Designing a minibinder against a Rhodococcus LiaF-like protein

How does a small helical protein cover a surface that is both greasy and negatively charged? The target, a cell wall-active antibiotics response LiaF-like C-terminal domain-containing protein from Rhodococcus, presents loops of phenylalanine and glycine beside a series of aspartates. Aromatic rings are readily buried, whereas carboxylates give up their water reluctantly.

Target sequence: MTAAGDSHELDRLRETAQVRLEKAVGDGRLTLEEYSEQAAVVWSRDADLARLRQLVPVDTPPPPVSRPQSTLIGIFGDTRRSGRWSLAVKTLALLLFGDVKLDLRSAVIGARTSTITLVTLFGDSTITVPEGVHVEVGGFDLFGDRELDAGAQDPGPGAPAIRVVSYSLFGDLRVRTR

Starting binder, 71 residues: SREMAIADNLDAIRKIRRPKRKQERKIRKAERKIKKGNLSAILKLKLLKFGLKFLEDQEKYYIKELEKAKN

Predicted starting complex, target first:
Amino acid sequence: MTAAGDSHELDRLRETAQVRLEKAVGDGRLTLEEYSEQAAVVWSRDADLARLRQLVPVDTPPPPVSRPQSTLIGIFGDTRRSGRWSLAVKTLALLLFGDVKLDLRSAVIGARTSTITLVTLFGDSTITVPEGVHVEVGGFDLFGDRELDAGAQDPGPGAPAIRVVSYSLFGDLRVRTR
Amino acid sequence: SREMAIADNLDAIRKIRRPKRKQERKIRKAERKIKKGNLSAILKLKLLKFGLKFLEDQEKYYIKELEKAKN
Repeated sequence: MTAAGDSHELDRLRETAQVRLEKAVGDGRLTLEEYSEQAAVVWSRDADLARLRQLVPVDTPPPPVSRPQSTLIGIFGDTRRSGRWSLAVKTLALLLFGDVKLDLRSAVIGARTSTITLVTLFGDSTITVPEGVHVEVGGFDLFGDRELDAGAQDPGPGAPAIRVVSYSLFGDLRVRTR
Repeated sequence: SREMAIADNLDAIRKIRRPKRKQERKIRKAERKIKKGNLSAILKLKLLKFGLKFLEDQEKYYIKELEKAKN
């Protein structure tokens, strides 16, 4: 059992670490998955002062990634983004028959909220997010199916947010947490 | 150039065939729903068949363009 002073210091350090993680991911210095992993450690029962001090991201710039693209067009060809890449603050995807697959786990972002707008005739979309990230899904589908797999963990109030706005005639949308 | 035109048309044909197969699968799924009595799938099936027809026509167009580029 820790003394009251140690418990208070631990809680303060957790809050400091969390604020630093939120800033780091919003500045593109952490991927979404790195944020998710470190946030899970910050709030684990086993965290201690030394471990929490070591979790704050260093100021080392991330390796270069491709510049973000704000428009994705899928007429007949597919568009895939996975691994380390940069998600634009606002992305518009236009799908006739081409599919889009966006794996955001190793992506970096540039804001607290990143919006992906999908306008789909027959193309299908799959978006993968890590645990601990807010996911909001809006828009409407006329004849398309939606499959939305929520994560097991509630994100903290300052966690990064991914907003998916989908307007679909026959396209299917899958948003999954892995 | 002639070689670029051939390659462009071949690439277009390959890019159309995958969504054509996907469209065919969506049509079969809609047909099964109609057999089960889901009447809302009737309009969906008609529009999916229109989309398949469009893909078939685009494939035919690029096959003709490929033959022109070879000659």

In the binder's first helix, R18, K22, K26 and K29 form salt bridges with target aspartates. Side chains from both its helices meet target F76, F97, F122, F143 and F170. However plausible, all structures and binding effects described here are computed rather than measured. Each variant is made from, and compared with, the best design so far, called the parent sequence.

1. Q23->F changes a first-helix glutamine that rests against target F122. The variant is disfavored by the calculation. No reliable pose emerges, so contacts cannot explain the result, though the ring may be too bulky here.

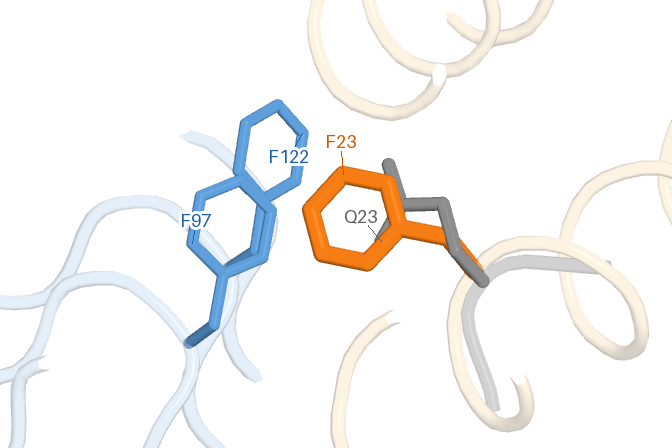
Q23->F overlaid on the parent's pose near target F97 and F122, with the old side chain gray, the new one orange and target residues blue. Only one of the repeated predictions is pictured each time, with dashes for its possible hydrogen bonds; the discussion ignores those that don't recur across predictions.

2. R18->A + Q23->I + L55->G changes the arginine paired with target D78 and D99, the glutamine on F122, and a second-helix leucine touching F76 and F97. The calculation disfavors this combination and cannot place it confidently. Lost charge pairing or a helix loosened by glycine could be responsible, but the changes cannot be separated.

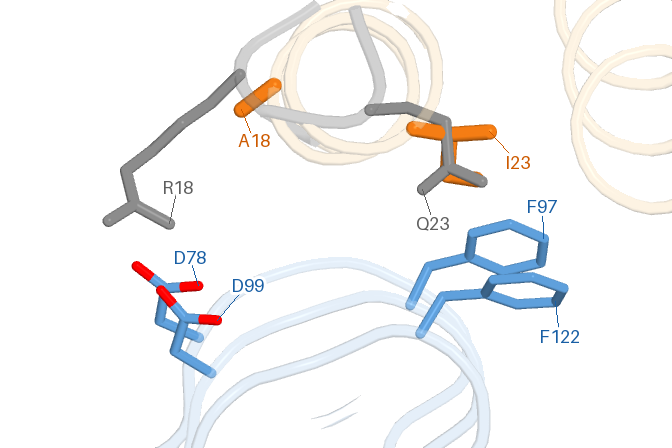
Q23->I and R18->A, with target D78, F97, D99 and F122.

3. P19->R + Q23->H + L55->M replaces a first-helix proline on target F97, along with the same glutamine and leucine. This variant is also disfavored, and its placement is uncertain. All three variants so far replace Q23, which suggests, without proving, that glutamine suits that spot.

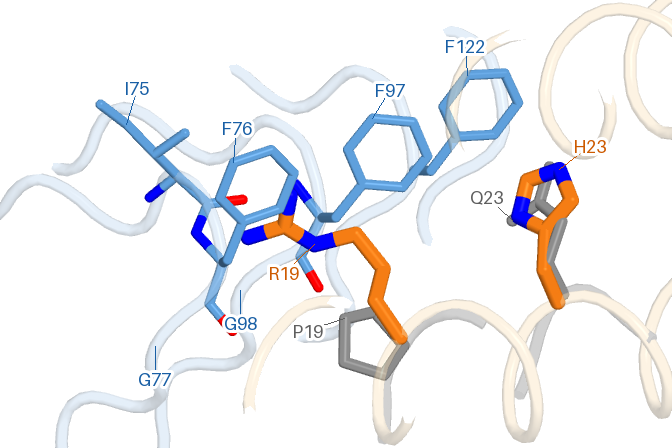
P19->R and Q23->H overlaid on the parent's pose, near target F76, F97 and F122.

4. L47->M changes a second-helix leucine that lies against target F170. It is favored by the calculation and becomes the parent sequence. Methionine touches the same ring, so the gain may come from its flexible, unbranched chain fitting more comfortably.

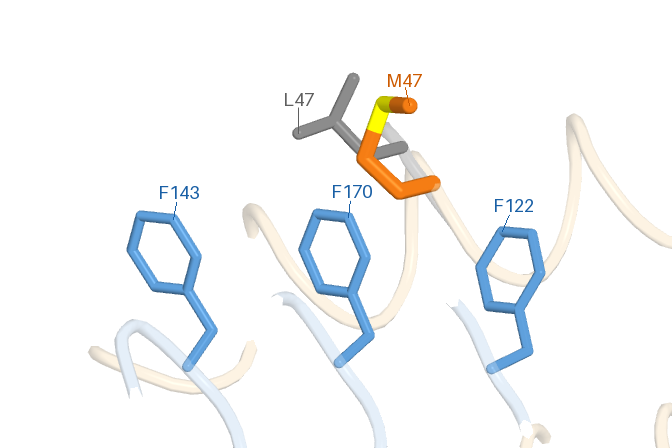
L47->M beside target F122, F143 and F170.

5. P19->L + L43->I + Q58->L involves both helices. In the current parent, P19 touches target F76, L43 touches F143, and Q58 has no lasting partner. The calculation favors the variant, and all three changes carry forward. The binder shifts: L19 meets target F97 and F122, L58 meets F97, and I43 makes no consistent contact. Binder A12 and K15 reach F76, and K26 gains a salt bridge to D172 while losing its hydrogen bond to the F122 backbone. Binder K44 leaves F170, and F54 leaves F76. Removing proline may steady the helix, and leucines suit aromatic surfaces, but no single change can take the credit.

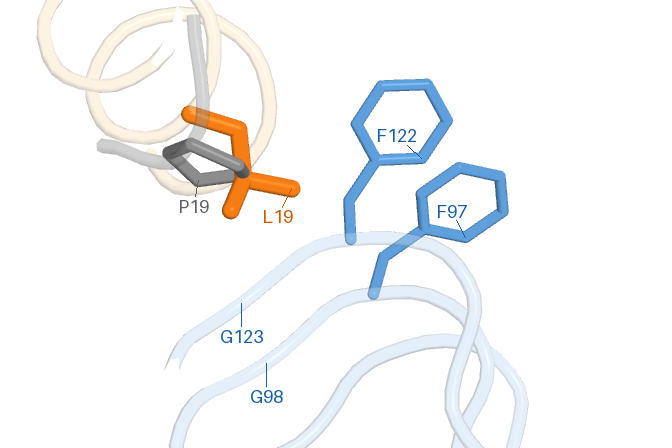
P19->L with the old binder overlaid on the new pose, near target F97, G98, F122 and G123.

6. K29->R + L48->A + L58->E alters the lysine paired with target D145 and the second-helix leucines on F170 and F97, respectively. The result is strongly disfavored, with no dependable pose. Alanine may leave a ring uncovered, and glutamate brings negative charge toward an acidic surface; the arginine's own effect is unknown.

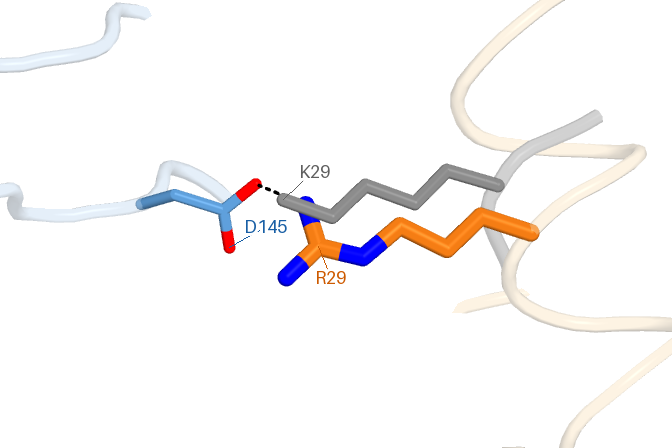
K29->R beside target D145.

7. L55->V shortens a side chain that spans target F97 and F122. The calculation disfavors it. Valine keeps only F122, and binder K26 loses its salt bridge to D172. Leucine probably has the reach and shape to serve both rings.

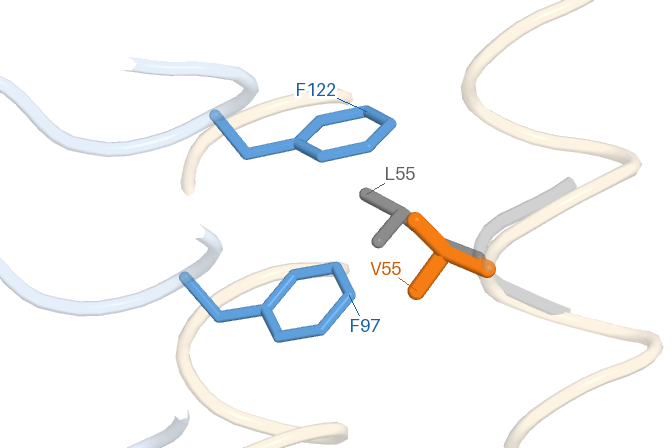
L55->V with target F97 and F122.

8. M47->L restores the original residue where methionine now touches target F143. This reversal is strongly disfavored by the calculation. Leucine still meets F143, so the contacts offer no explanation, but methionine is now preferred to leucine in two different backgrounds.

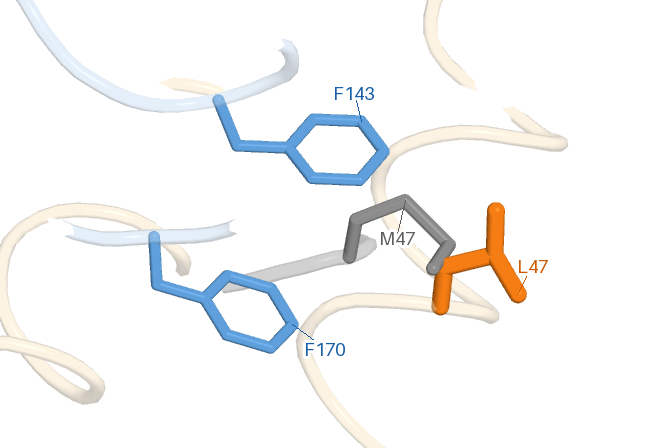
M47->L with target F143 and F170.

9. K15->I replaces a first-helix lysine lying against target F76. Favored by the calculation, the variant becomes the parent sequence. I15 touches target F76, G77 and F97, and binder L58 now also reaches F76. The lysine had no salt bridge to lose, and a nonpolar side chain likely fits better where glycine leaves room beside the rings.

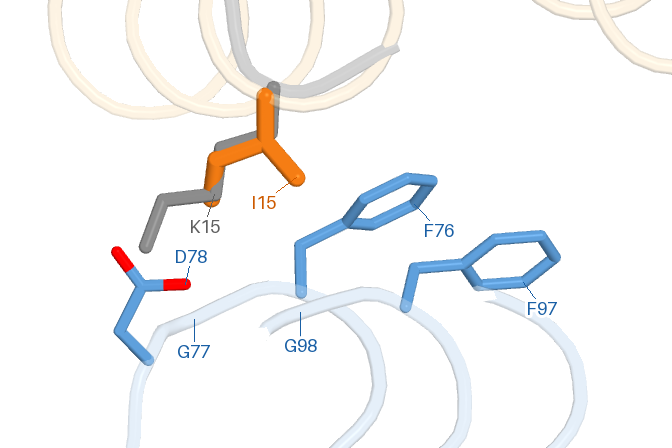
K15->I among target F76, G77, D78, F97 and G98.

10. Y62->F removes the hydroxyl from a second-helix tyrosine on target F76. The calculation is essentially indifferent, and the parent keeps tyrosine. Phenylalanine holds the same contact, suggesting that the hydroxyl contributes little.

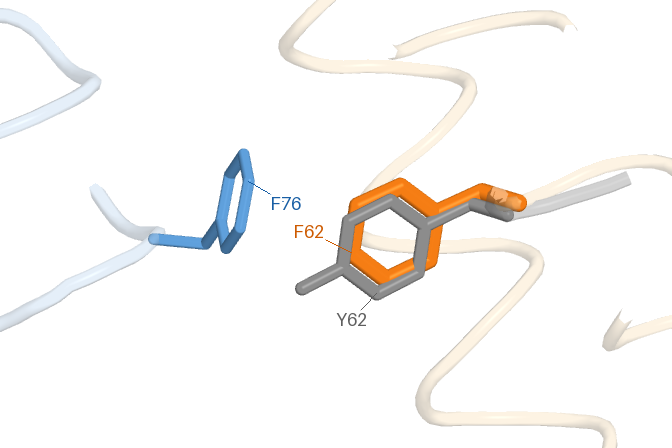
Y62->F beside target F76.

11. I16->V + K44->R + F54->Y makes three conservative changes. I16 touches target F76, K44 lies on F143 while pairing with D145, and F54 meets F97 and F122. Together they are strongly disfavored, and no convincing complex is predicted. The cause cannot be assigned, but chemically similar residues are evidently not always interchangeable.

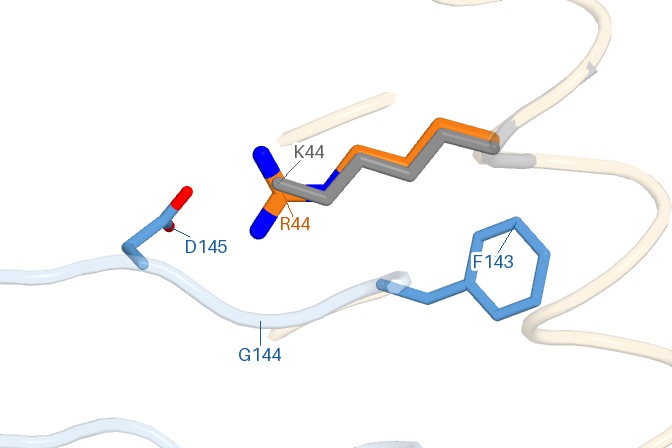
K44->R overlaid on the parent's pose, near target F143, G144 and D145.

12. M47->R puts a positive charge in place of the methionine on target F143. The calculation strongly disfavors it. Arginine still touches F143, but the binder moves: I15 and I16 leave target F76, and R18 loses D78. New contacts form from binder D8 to F76, A12 to F97 and I15 to F122. Length and flexibility alone seem insufficient at position 47, which may also need to be nonpolar.

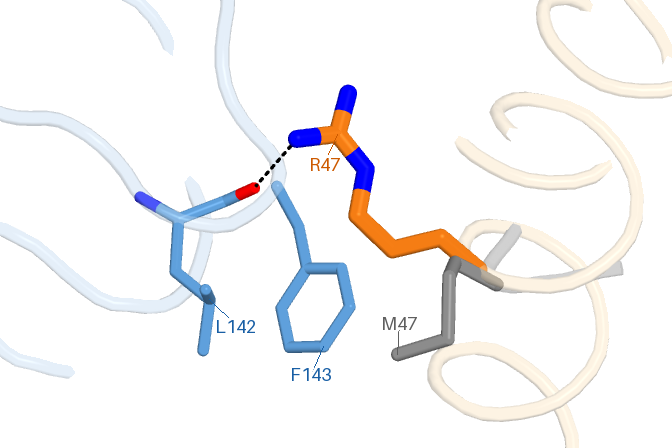
M47->R with the old binder overlaid on the new pose, near target L142 and F143.

13. K44->H changes the second-helix lysine that engages both target F143 and D145. This variant is strongly disfavored. Histidine keeps the ring contact but loses the salt bridge, probably because it is shorter and mostly uncharged at neutral pH.

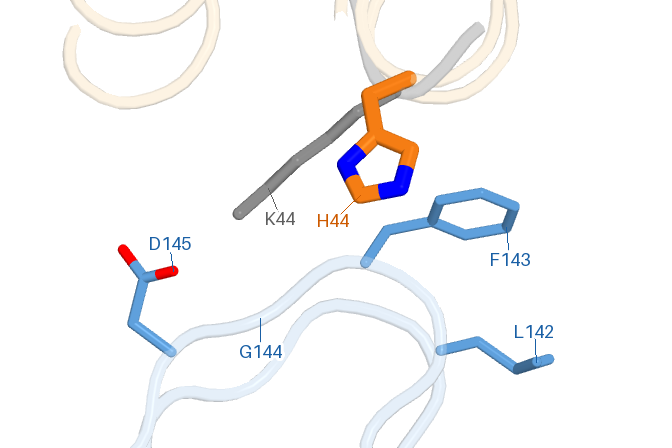
K44->H with target L142, F143, G144 and D145.

14. I63->Q changes a second-helix residue with no persistent target contact. It is neither favored nor disfavored to any clear degree, and the parent stands. Glutamine finds no steady partner either, as expected for a position outside the interface.

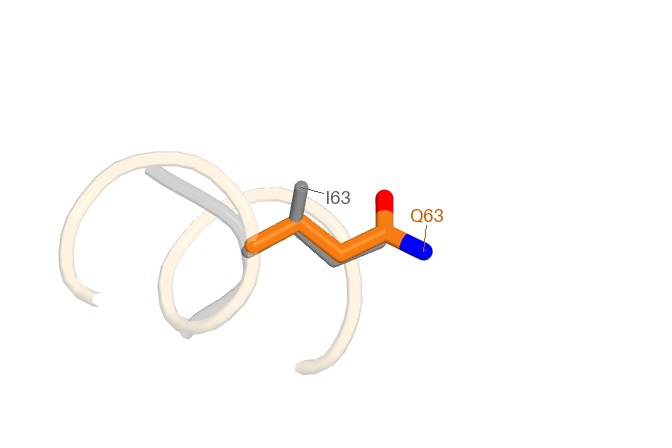
I63->Q, with no target residue near enough to be drawn.

15. L55->Y places an aromatic side chain where leucine meets target F97 and F122. The calculation strongly disfavors the variant and yields no trustworthy pose. Taken with the valine result, this suggests a space of limited tolerance, with valine too short and tyrosine too large or polar.

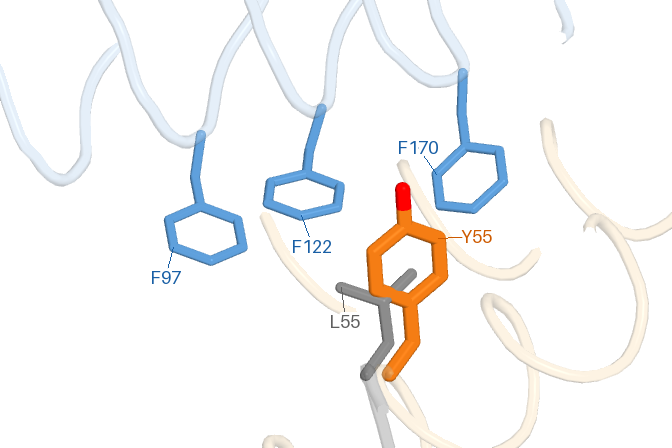
L55->Y with target F97, F122 and F170.

The best design is variant 9, which carries K15->I + P19->L + L43->I + L47->M + Q58->L. The calculation strongly favors it over the start and predicts its interface with confidence.

Final sequence: SREMAIADNLDAIRIIRRLKRKQERKIRKAERKIKKGNLSAIIKLKMLKFGLKFLEDLEKYYIKELEKAKN

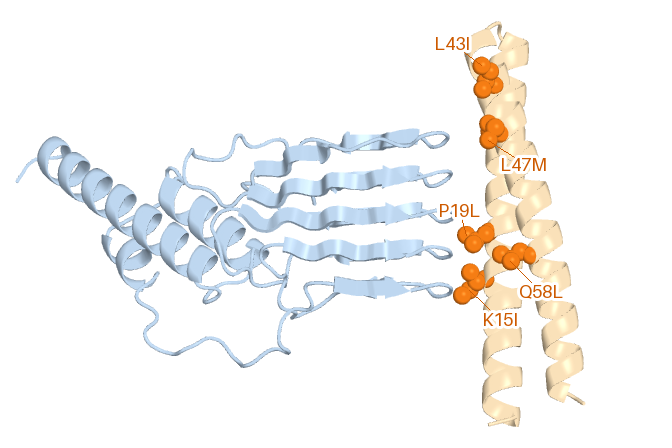
The final complex, with the target pale blue, the binder pale orange and side chains that differ from the start as orange spheres.

Against this target, the predictions favor nonpolar cover for the phenylalanine loops, bordered by positive charges for the aspartates. Binder A12, I15, I16, L58 and Y62 cover target F76, while L19, F54 and L55 span F97 and F122. Binder M47 covers F143, and Q23 and L48 meet F170. Single changes support isoleucine at 15, glutamine at 23, methionine at 47 and leucine at 55, while 62 accepts tyrosine or phenylalanine.

Binder R18, K22, K26, K29 and K44 supply the modelled salt bridges, with K44 serving both a ring and a carboxylate. The predictions argue against histidine at 44, leucine or arginine at 47, phenylalanine at 23, and valine or tyrosine at 55. Combined changes also suggest, less firmly, keeping the charge at 18 and the leucines at 48 and 58.